The target is a bacterial citrate lyase acyl carrier protein: MNPSKMAVSGSLESSDVMVRVRPAEVLTLEIKSPVLEQYGEAIRETVAEVLADRGVTAAEIELIDRGALDCTIRARLQTALERSID

The starting binder is an antibody Fv: VH: QVQLVQSGAEVKKPGASVKVSCKASGYTFAFYYINWVRQAPRQGLEWMGMIGPYNGTTRYAQKFKDRVTMTRDTSTSTVYMELSSLRSEDTAVYYCARPDIVNGALLPLHYWGQGTLVTVSS VL: DIVMTQTPLSLSVTPGQPASISCRSSESLLNGLGRNLLYWYLHKPGQPPQLLIYLASNRLSGVPDRFSGSGSGTDFTLKISRVEAEDVGVYYCMQSLKLPKTFGGGTKVEIK

Folding the sequences together gives this model.
Amino acid sequence: MNPSKMAVSGSLESSDVMVRVRPAEVLTLEIKSPVLEQYGEAIRETVAEVLADRGVTAAEIELIDRGALDCTIRARLQTALERSID
Amino acid sequence: QVQLVQSGAEVKKPGASVKVSCKASGYTFAFYYINWVRQAPRQGLEWMGMIGPYNGTTRYAQKFKDRVTMTRDTSTSTVYMELSSLRSEDTAVYYCARPDIVNGALLPLHYWGQGTLVTVSS
Amino acid sequence: DIVMTQTPLSLSVTPGQPASISCRSSESLLNGLGRNLLYWYLHKPGQPPQLLIYLASNRLSGVPDRFSGSGSGTDFTLKISRVEAEDVGVYYCMQSLKLPKTFGGGTKVEIK
Repeated sequence: MNPSKMAVSGSLESSDVMVRVRPAEVLTLEIKSPVLEQYGEAIRETVAEVLADRGVTAAEIELIDRGALDCTIRARLQTALERSID
Repeated sequence: QVQLVQSGAEVKKPGASVKVSCKASGYTFAFYYINWVRQAPRQGLEWMGMIGPYNGTTRYAQKFKDRVTMTRDTSTSTVYMELSSLRSEDTAVYYCARPDIVNGALLPLHYWGQGTLVTVSS
Repeated sequence: DIVMTQTPLSLSVTPGQPASISCRSSESLLNGLGRNLLYWYLHKPGQPPQLLIYLASNRLSGVPDRFSGSGSGTDFTLKISRVEAEDVGVYYCMQSLKLPKTFGGGTKVEIK
């Protein structure tokens, strides 16, 4: 389900990730991570899975990773998407 | 390693339907939307719609929404595009395409199938 | 729908000379993150389209550095600093800010 309003989850603290989502007409994604070279594939797959599972076809998503575990990235993205509905 | 392999060329009469397949390999099929784009002779590229293979979510361009149906078969990692009530102006090469995420940015049409020529003639 | 207008419709270029292709959109292509959702493709006969430039100015890995993209908002340019034989084909700009995704009408580049 696509965002209907802007929402944020997480923080810029070490080992966390900040996720911002906004309504849009298409899906766009920007991932910033200090470990993108080493773990970029795992981060991308986690993001892709959450968006696919929730049927997101249109959203503007910014993900600023500060070394979060995949499970933290999943949780923050899920929470931001949930907060963006209504 | 990502590959999208499409079904072969088809010749159809006006009023018929065509169903083009796009078989995916080299990645987790369920995670990536598949787009369909066509190109008529001596014309530009035209986006038709997309399908999310996870749960079959579709978005269609308004121009095609009454005639196009996109489906998937997760057991064969294949998506299908069916276009009904064919007209001569539907003669085109039909492509499937997948997004990618590169340097943290989404690239909406990055991997392409080889194309499927559909000819509509009486 | 966002209309994408490309000029010129064709270019005939002496090998080694520059080429420049213009793409204009009927609406700004800037998103909420300040990125231009504008993409450049090369379509060679018998091959599917291939992506060259993403987000207006970023060269995809493996694309020669003689290709460069620039522009913002509604006005975008693809430049080829020295055209080579392998650059022959039809170039398209594409916007992905709104559905339907729309392409420019194409610019055919030939060697004379």

Heavy- and light-chain residues carry the prefixes H: and L:, target residues carry none, and numbering is sequential along each chain. The site comprises a loop and strand from E25 to K32, a helix face from R44 to D53, and a loop and strand from G55 to E62. CDR-H3 pairs with the first strand through backbone hydrogen bonds, CDR-H1 and CDR-H2 meet the helix and the loop after it, and the light chain covers V26, T28 and several glutamates. All structures and binding outcomes described here come from computational prediction, and none is measured. Each variant is compared with its parent, the best design up to that point.

H:T28→H alters a CDR-H1 threonine that has no stable contact with the target. Provided this mutation is present, the binder's hold is predicted to stay about the same, and the parent is kept. The histidine only grazes E45, probably too lightly to matter.

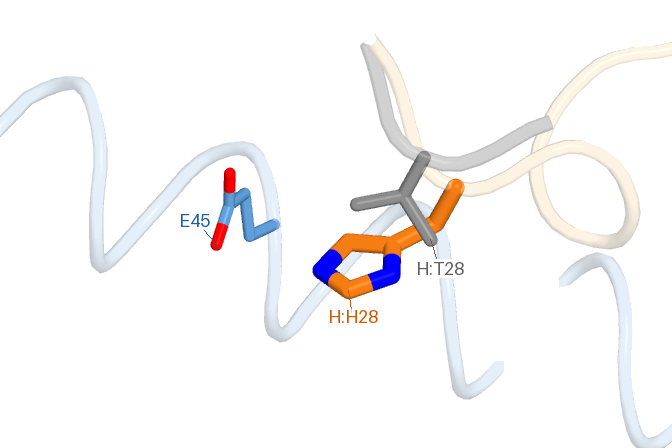
H:T28→H is shown near E45, with the old side chain gray, the new one orange and target residues blue. In every panel, a dashed line is a polar contact in that particular model; some don't hold up in repeat predictions, and the text doesn't count them.

H:A105→I replaces a CDR-H3 alanine in marginal contact with L29. The variant probably binds more strongly, according to the prediction, and becomes the parent. The isoleucine rests against E30 and neighboring H:L106 now packs against L29, although L:N31 loses its packing with E60. A larger, β-branched side chain plausibly suits this strand-like segment and covers more of the target strand.

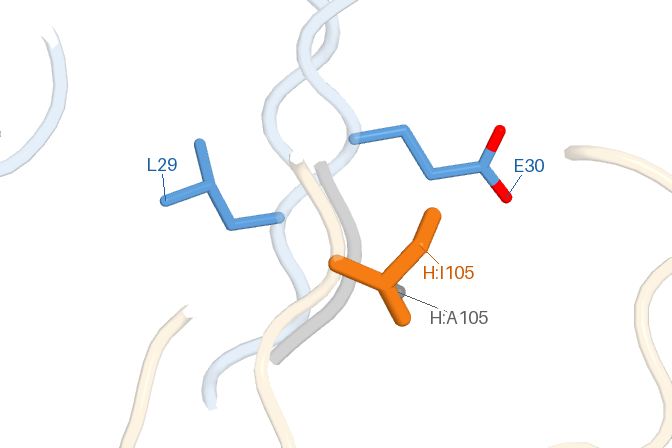
H:A105→I is shown with L29 and E30.

H:Y32→V and H:G104→Y together change a CDR-H1 tyrosine lying against A48 and a CDR-H3 glycine whose backbone bonds to that of I31. With both, the modelled association seems to deteriorate sharply, and neither is kept. H:V32 makes no lasting contact, whereas H:Y104 retains the backbone bond, contacts I31, L36 and G40, and hydrogen-bonds to the L36 backbone. Elsewhere, the light chain gains and loses contacts, and H:Y54 loses its hydrogen bond to D53. The cost could arise from weaker helix contact, from accommodating the new ring, or from both.

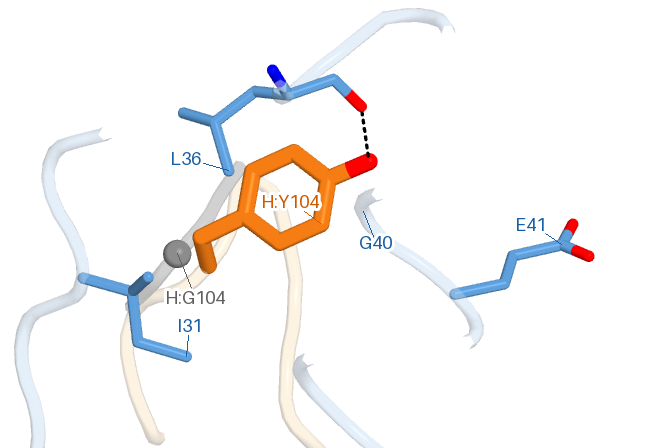
H:G104→Y is shown with I31, L36, G40 and E41.

H:N103→V replaces a CDR-H3 asparagine that brushes I31 and L36. Provided valine is present here, the hold is expected to loosen greatly, so the parent stands. The variant cannot be placed reliably on the target. The asparagine's sparse contacts do not explain so large an effect, which may instead reflect a role in shaping the loop.

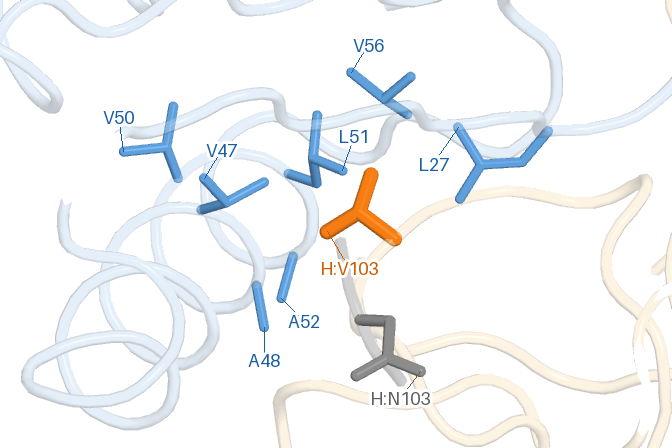
H:N103→V is superimposed on the parent's pose, with target residues including L27, V47, A48 and L51.

L:S96→M lengthens a CDR-L3 side chain that just reaches V26. This variant is predicted to bind about as strongly as the parent and is not carried forward. The methionine packs against V26, but H:Y32 loses its packing with A48, so gain and loss may cancel.

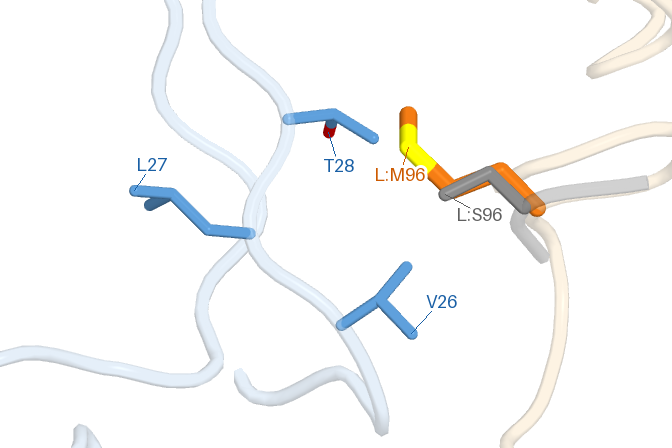
L:S96→M is shown with V26, L27 and T28.

H:Y54→R exchanges a CDR-H2 tyrosine that lies against A52 and D53 and hydrogen-bonds to the latter. With arginine, the computed association seems to improve, and this variant becomes the parent. H:R54 preserves the packing and forms a salt bridge with D53. Its aliphatic stem apparently stands in for the ring while its charge complements the acidic end of the helix.

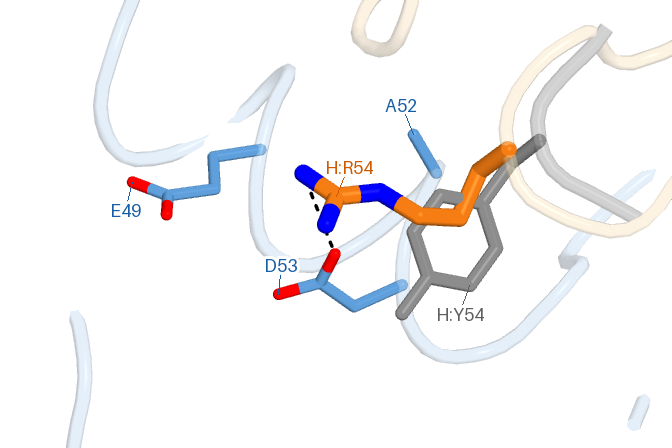
H:Y54→R is shown with E49, A52 and D53.

H:F31→M is combined with L:G32→Q. In the parent, the CDR-H1 phenylalanine covers A48 and E49, and the backbone of the CDR-L1 glycine bonds to E60. Provided both mutations are present, the hold is predicted to loosen markedly, and the pair is dropped. H:M31 contacts E45 and A48, while L:Q32 keeps the E60 bond, meets R22 and bonds to the P23 backbone. Adjacent L:L33 loses its own backbone bond to E60. Replacing glycine may distort CDR-L1, but neither mutation is tested alone.

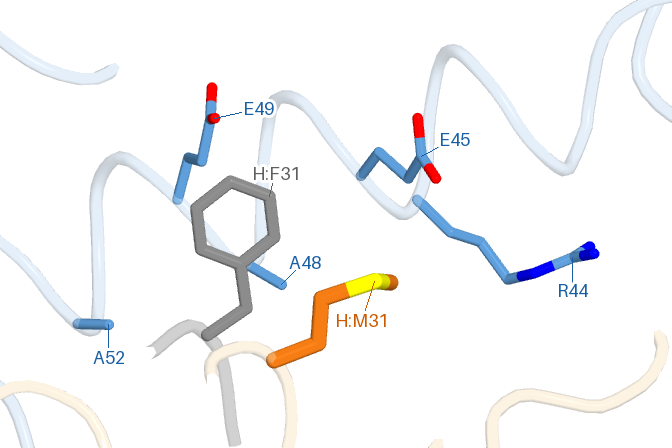
H:F31→M is shown with R44, E45, A48, E49 and A52.

H:N103→F puts an aromatic ring in place of the asparagine that lightly touches I31 and L36. In the prediction, this variant probably binds far less strongly, and the parent is retained. Again no reliable binding pose emerges. Two differently shaped hydrophobic residues thus fare alike, suggesting that the loop depends on asparagine's polarity or backbone preferences.

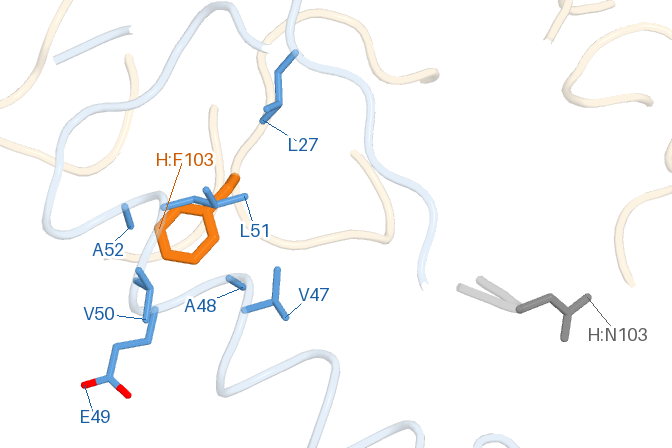
H:N103→F is overlaid on the parent's pose, with target residues including L27, V47, A48 and E49.

H:Y33→I and L:K101→L change a CDR-H1 tyrosine resting on T57 and a CDR-L3 lysine at the edge of V26. With the pair, the predicted association seems to improve, and both pass into the parent. L:L101 packs against V26 and the L:L99 backbone gains a bond to E25, while H:I33 only skims T57. Hydrogen bonds from H:R59 to T57 and from L:N31 and L:L33 to E60 are lost. A nonpolar partner for V26 may outweigh these losses, although the credit cannot be assigned to either mutation.

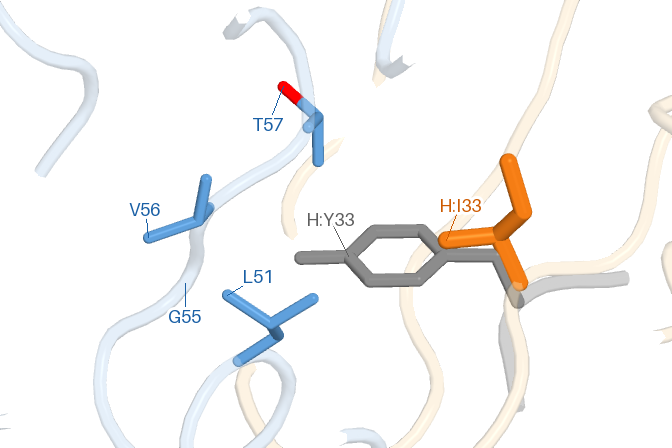
H:Y33→I is shown with L51, G55, V56 and T57.

H:D100→L and H:G104→K both fall in CDR-H3, where the aspartate grazes R44 and the glycine pairs with the I31 backbone. Provided both are present, the hold is expected to loosen, and the parent is unchanged. H:L100 has no persistent contact, while H:K104 keeps the backbone bond and adds packing against I31. These contacts do not readily explain the decline. Removing a negative charge near R44 or losing glycine's conformational freedom could each contribute.

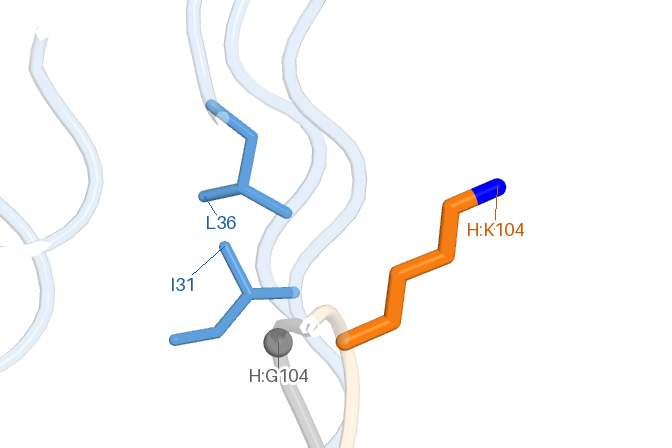
H:G104→K is shown with I31 and L36.

H:F31→N replaces the phenylalanine that, in the current parent, lies across E45, A48 and E49. The variant is predicted to bind about as strongly and is not adopted. Asparagine still contacts A48 and E49, so the ring appears dispensable. This tolerance hints that L:G32→Q was the costlier half of the earlier pair, though methionine need not behave like asparagine.

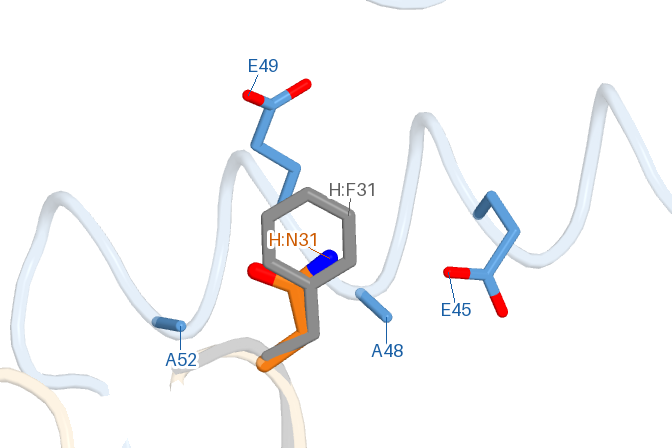
H:F31→N is shown with E45, A48, E49 and A52.

H:G52→L adds a side chain at a CDR-H2 position with no stable target contact. With leucine, the modelled association seems to improve, and the variant becomes the parent. H:L52 fits against A52, G55 and T57, and H:I33 now packs against T57 as well. The leucine probably fills vacant space where the target helix runs into the following loop.

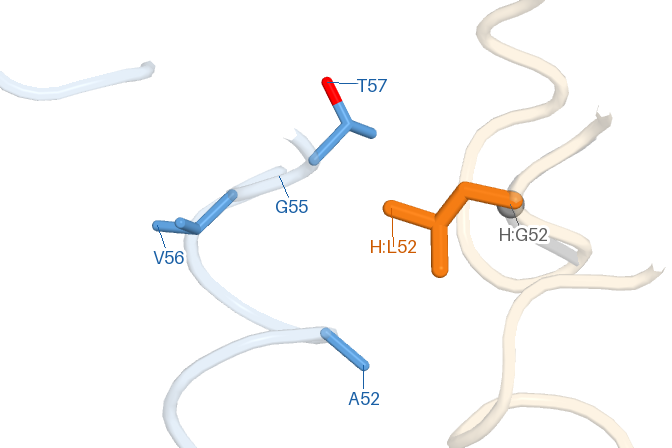
H:G52→L is shown with A52, G55, V56 and T57.

H:R59→K swaps a CDR-H2 arginine, now in slight contact with E25, for another basic residue. Provided lysine is present, the hold is predicted to remain much the same, and arginine is kept. The lysine makes no consistent contact, suggesting that this position contributes little in this parent.

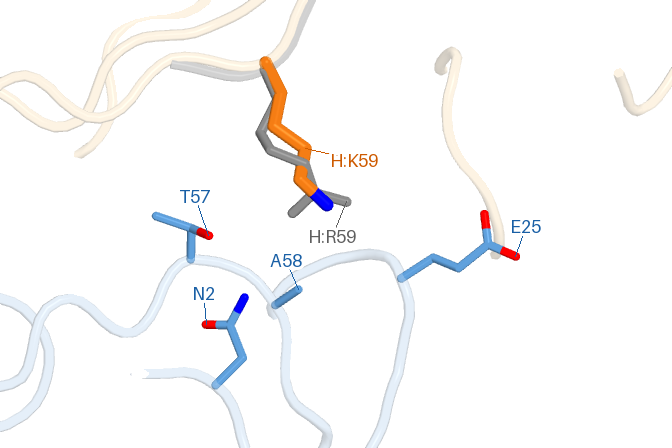
H:R59→K is shown with N2, E25, T57 and A58.

H:A30→T enlarges a CDR-H1 alanine that just reaches A52. As computed, the variant probably binds about as strongly, and the parent stays. Threonine touches A52 just as lightly, consistent with a peripheral position.

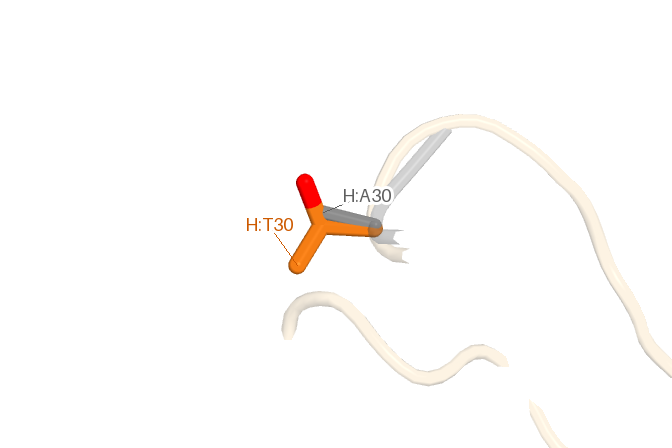
H:A30→T is shown with no target residue close enough to draw.

L:L97→K places a positive charge at a CDR-L3 position that brushes E25 and V26. With lysine, the predicted association seems to hold, and the mutation is not retained. Both contacts remain slight and no salt bridge to E25 appears, so proximity to an acidic residue seems insufficient by itself.

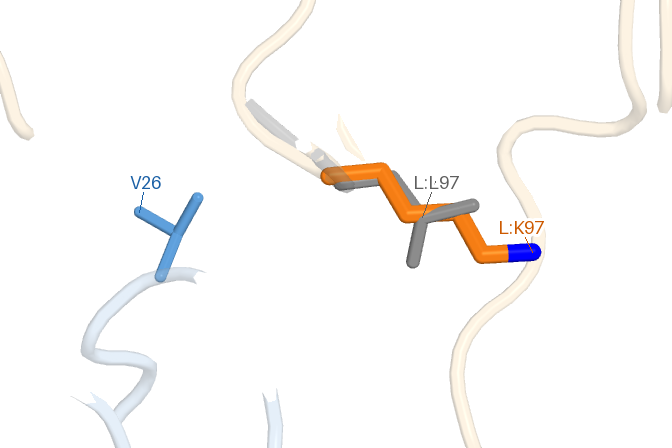
L:L97→K is shown with V26.

The best design carries H:Y33→I, H:G52→L, H:Y54→R, H:A105→I and L:K101→L. It has a confidently modelled interface and is predicted to bind far more strongly than the starting Fv.

Its sequence is: VH: QVQLVQSGAEVKKPGASVKVSCKASGYTFAFYIINWVRQAPRQGLEWMGMILPRNGTTRYAQKFKDRVTMTRDTSTSTVYMELSSLRSEDTAVYYCARPDIVNGILLPLHYWGQGTLVTVSS VL: DIVMTQTPLSLSVTPGQPASISCRSSESLLNGLGRNLLYWYLHKPGQPPQLLIYLASNRLSGVPDRFSGSGSGTDFTLKISRVEAEDVGVYYCMQSLKLPLTFGGGTKVEIK

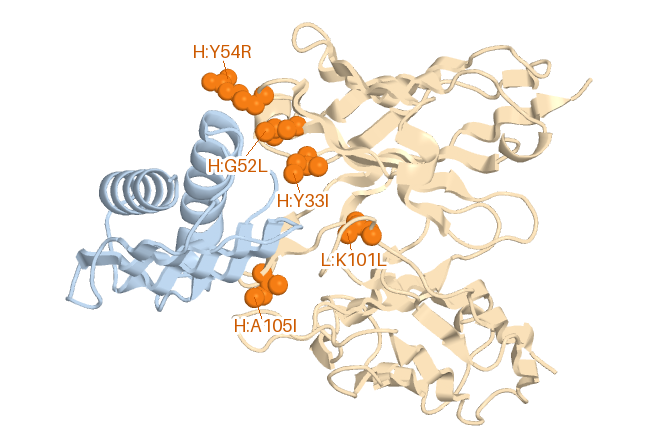
The final complex is shown with the target pale blue, the binder pale orange and the side chains that differ from the start as orange spheres.

Against this target, the predictions favor a CDR-H3 that pairs with the exposed strand, through backbone bonds from H:G104 to I31 and from H:L106 to L29, supported by aliphatic side chains at H:101, H:105 and H:106. Along the helix, H:F31 and H:Y32 cover A48, with asparagine tolerated at H:31. At its end, the predictions prefer leucine at H:52 against A52, G55 and T57, and arginine at H:54 opposite D53. Isoleucine at H:33 beside T57 and leucine at L:101 beside V26 are favored as a pair. The light chain also retains L:L99 against V26, the L:R35 salt bridge to E30 and the L:G32 backbone bond to E60.

The predictions disfavor hydrophobic replacements for H:N103. They also suggest caution in replacing H:G104 or L:G32, although these glycines are changed only alongside other mutations. Substitutions at the rim that leave contacts slight or absent, as at H:28, H:30, H:59 and L:97, bring no expected gain.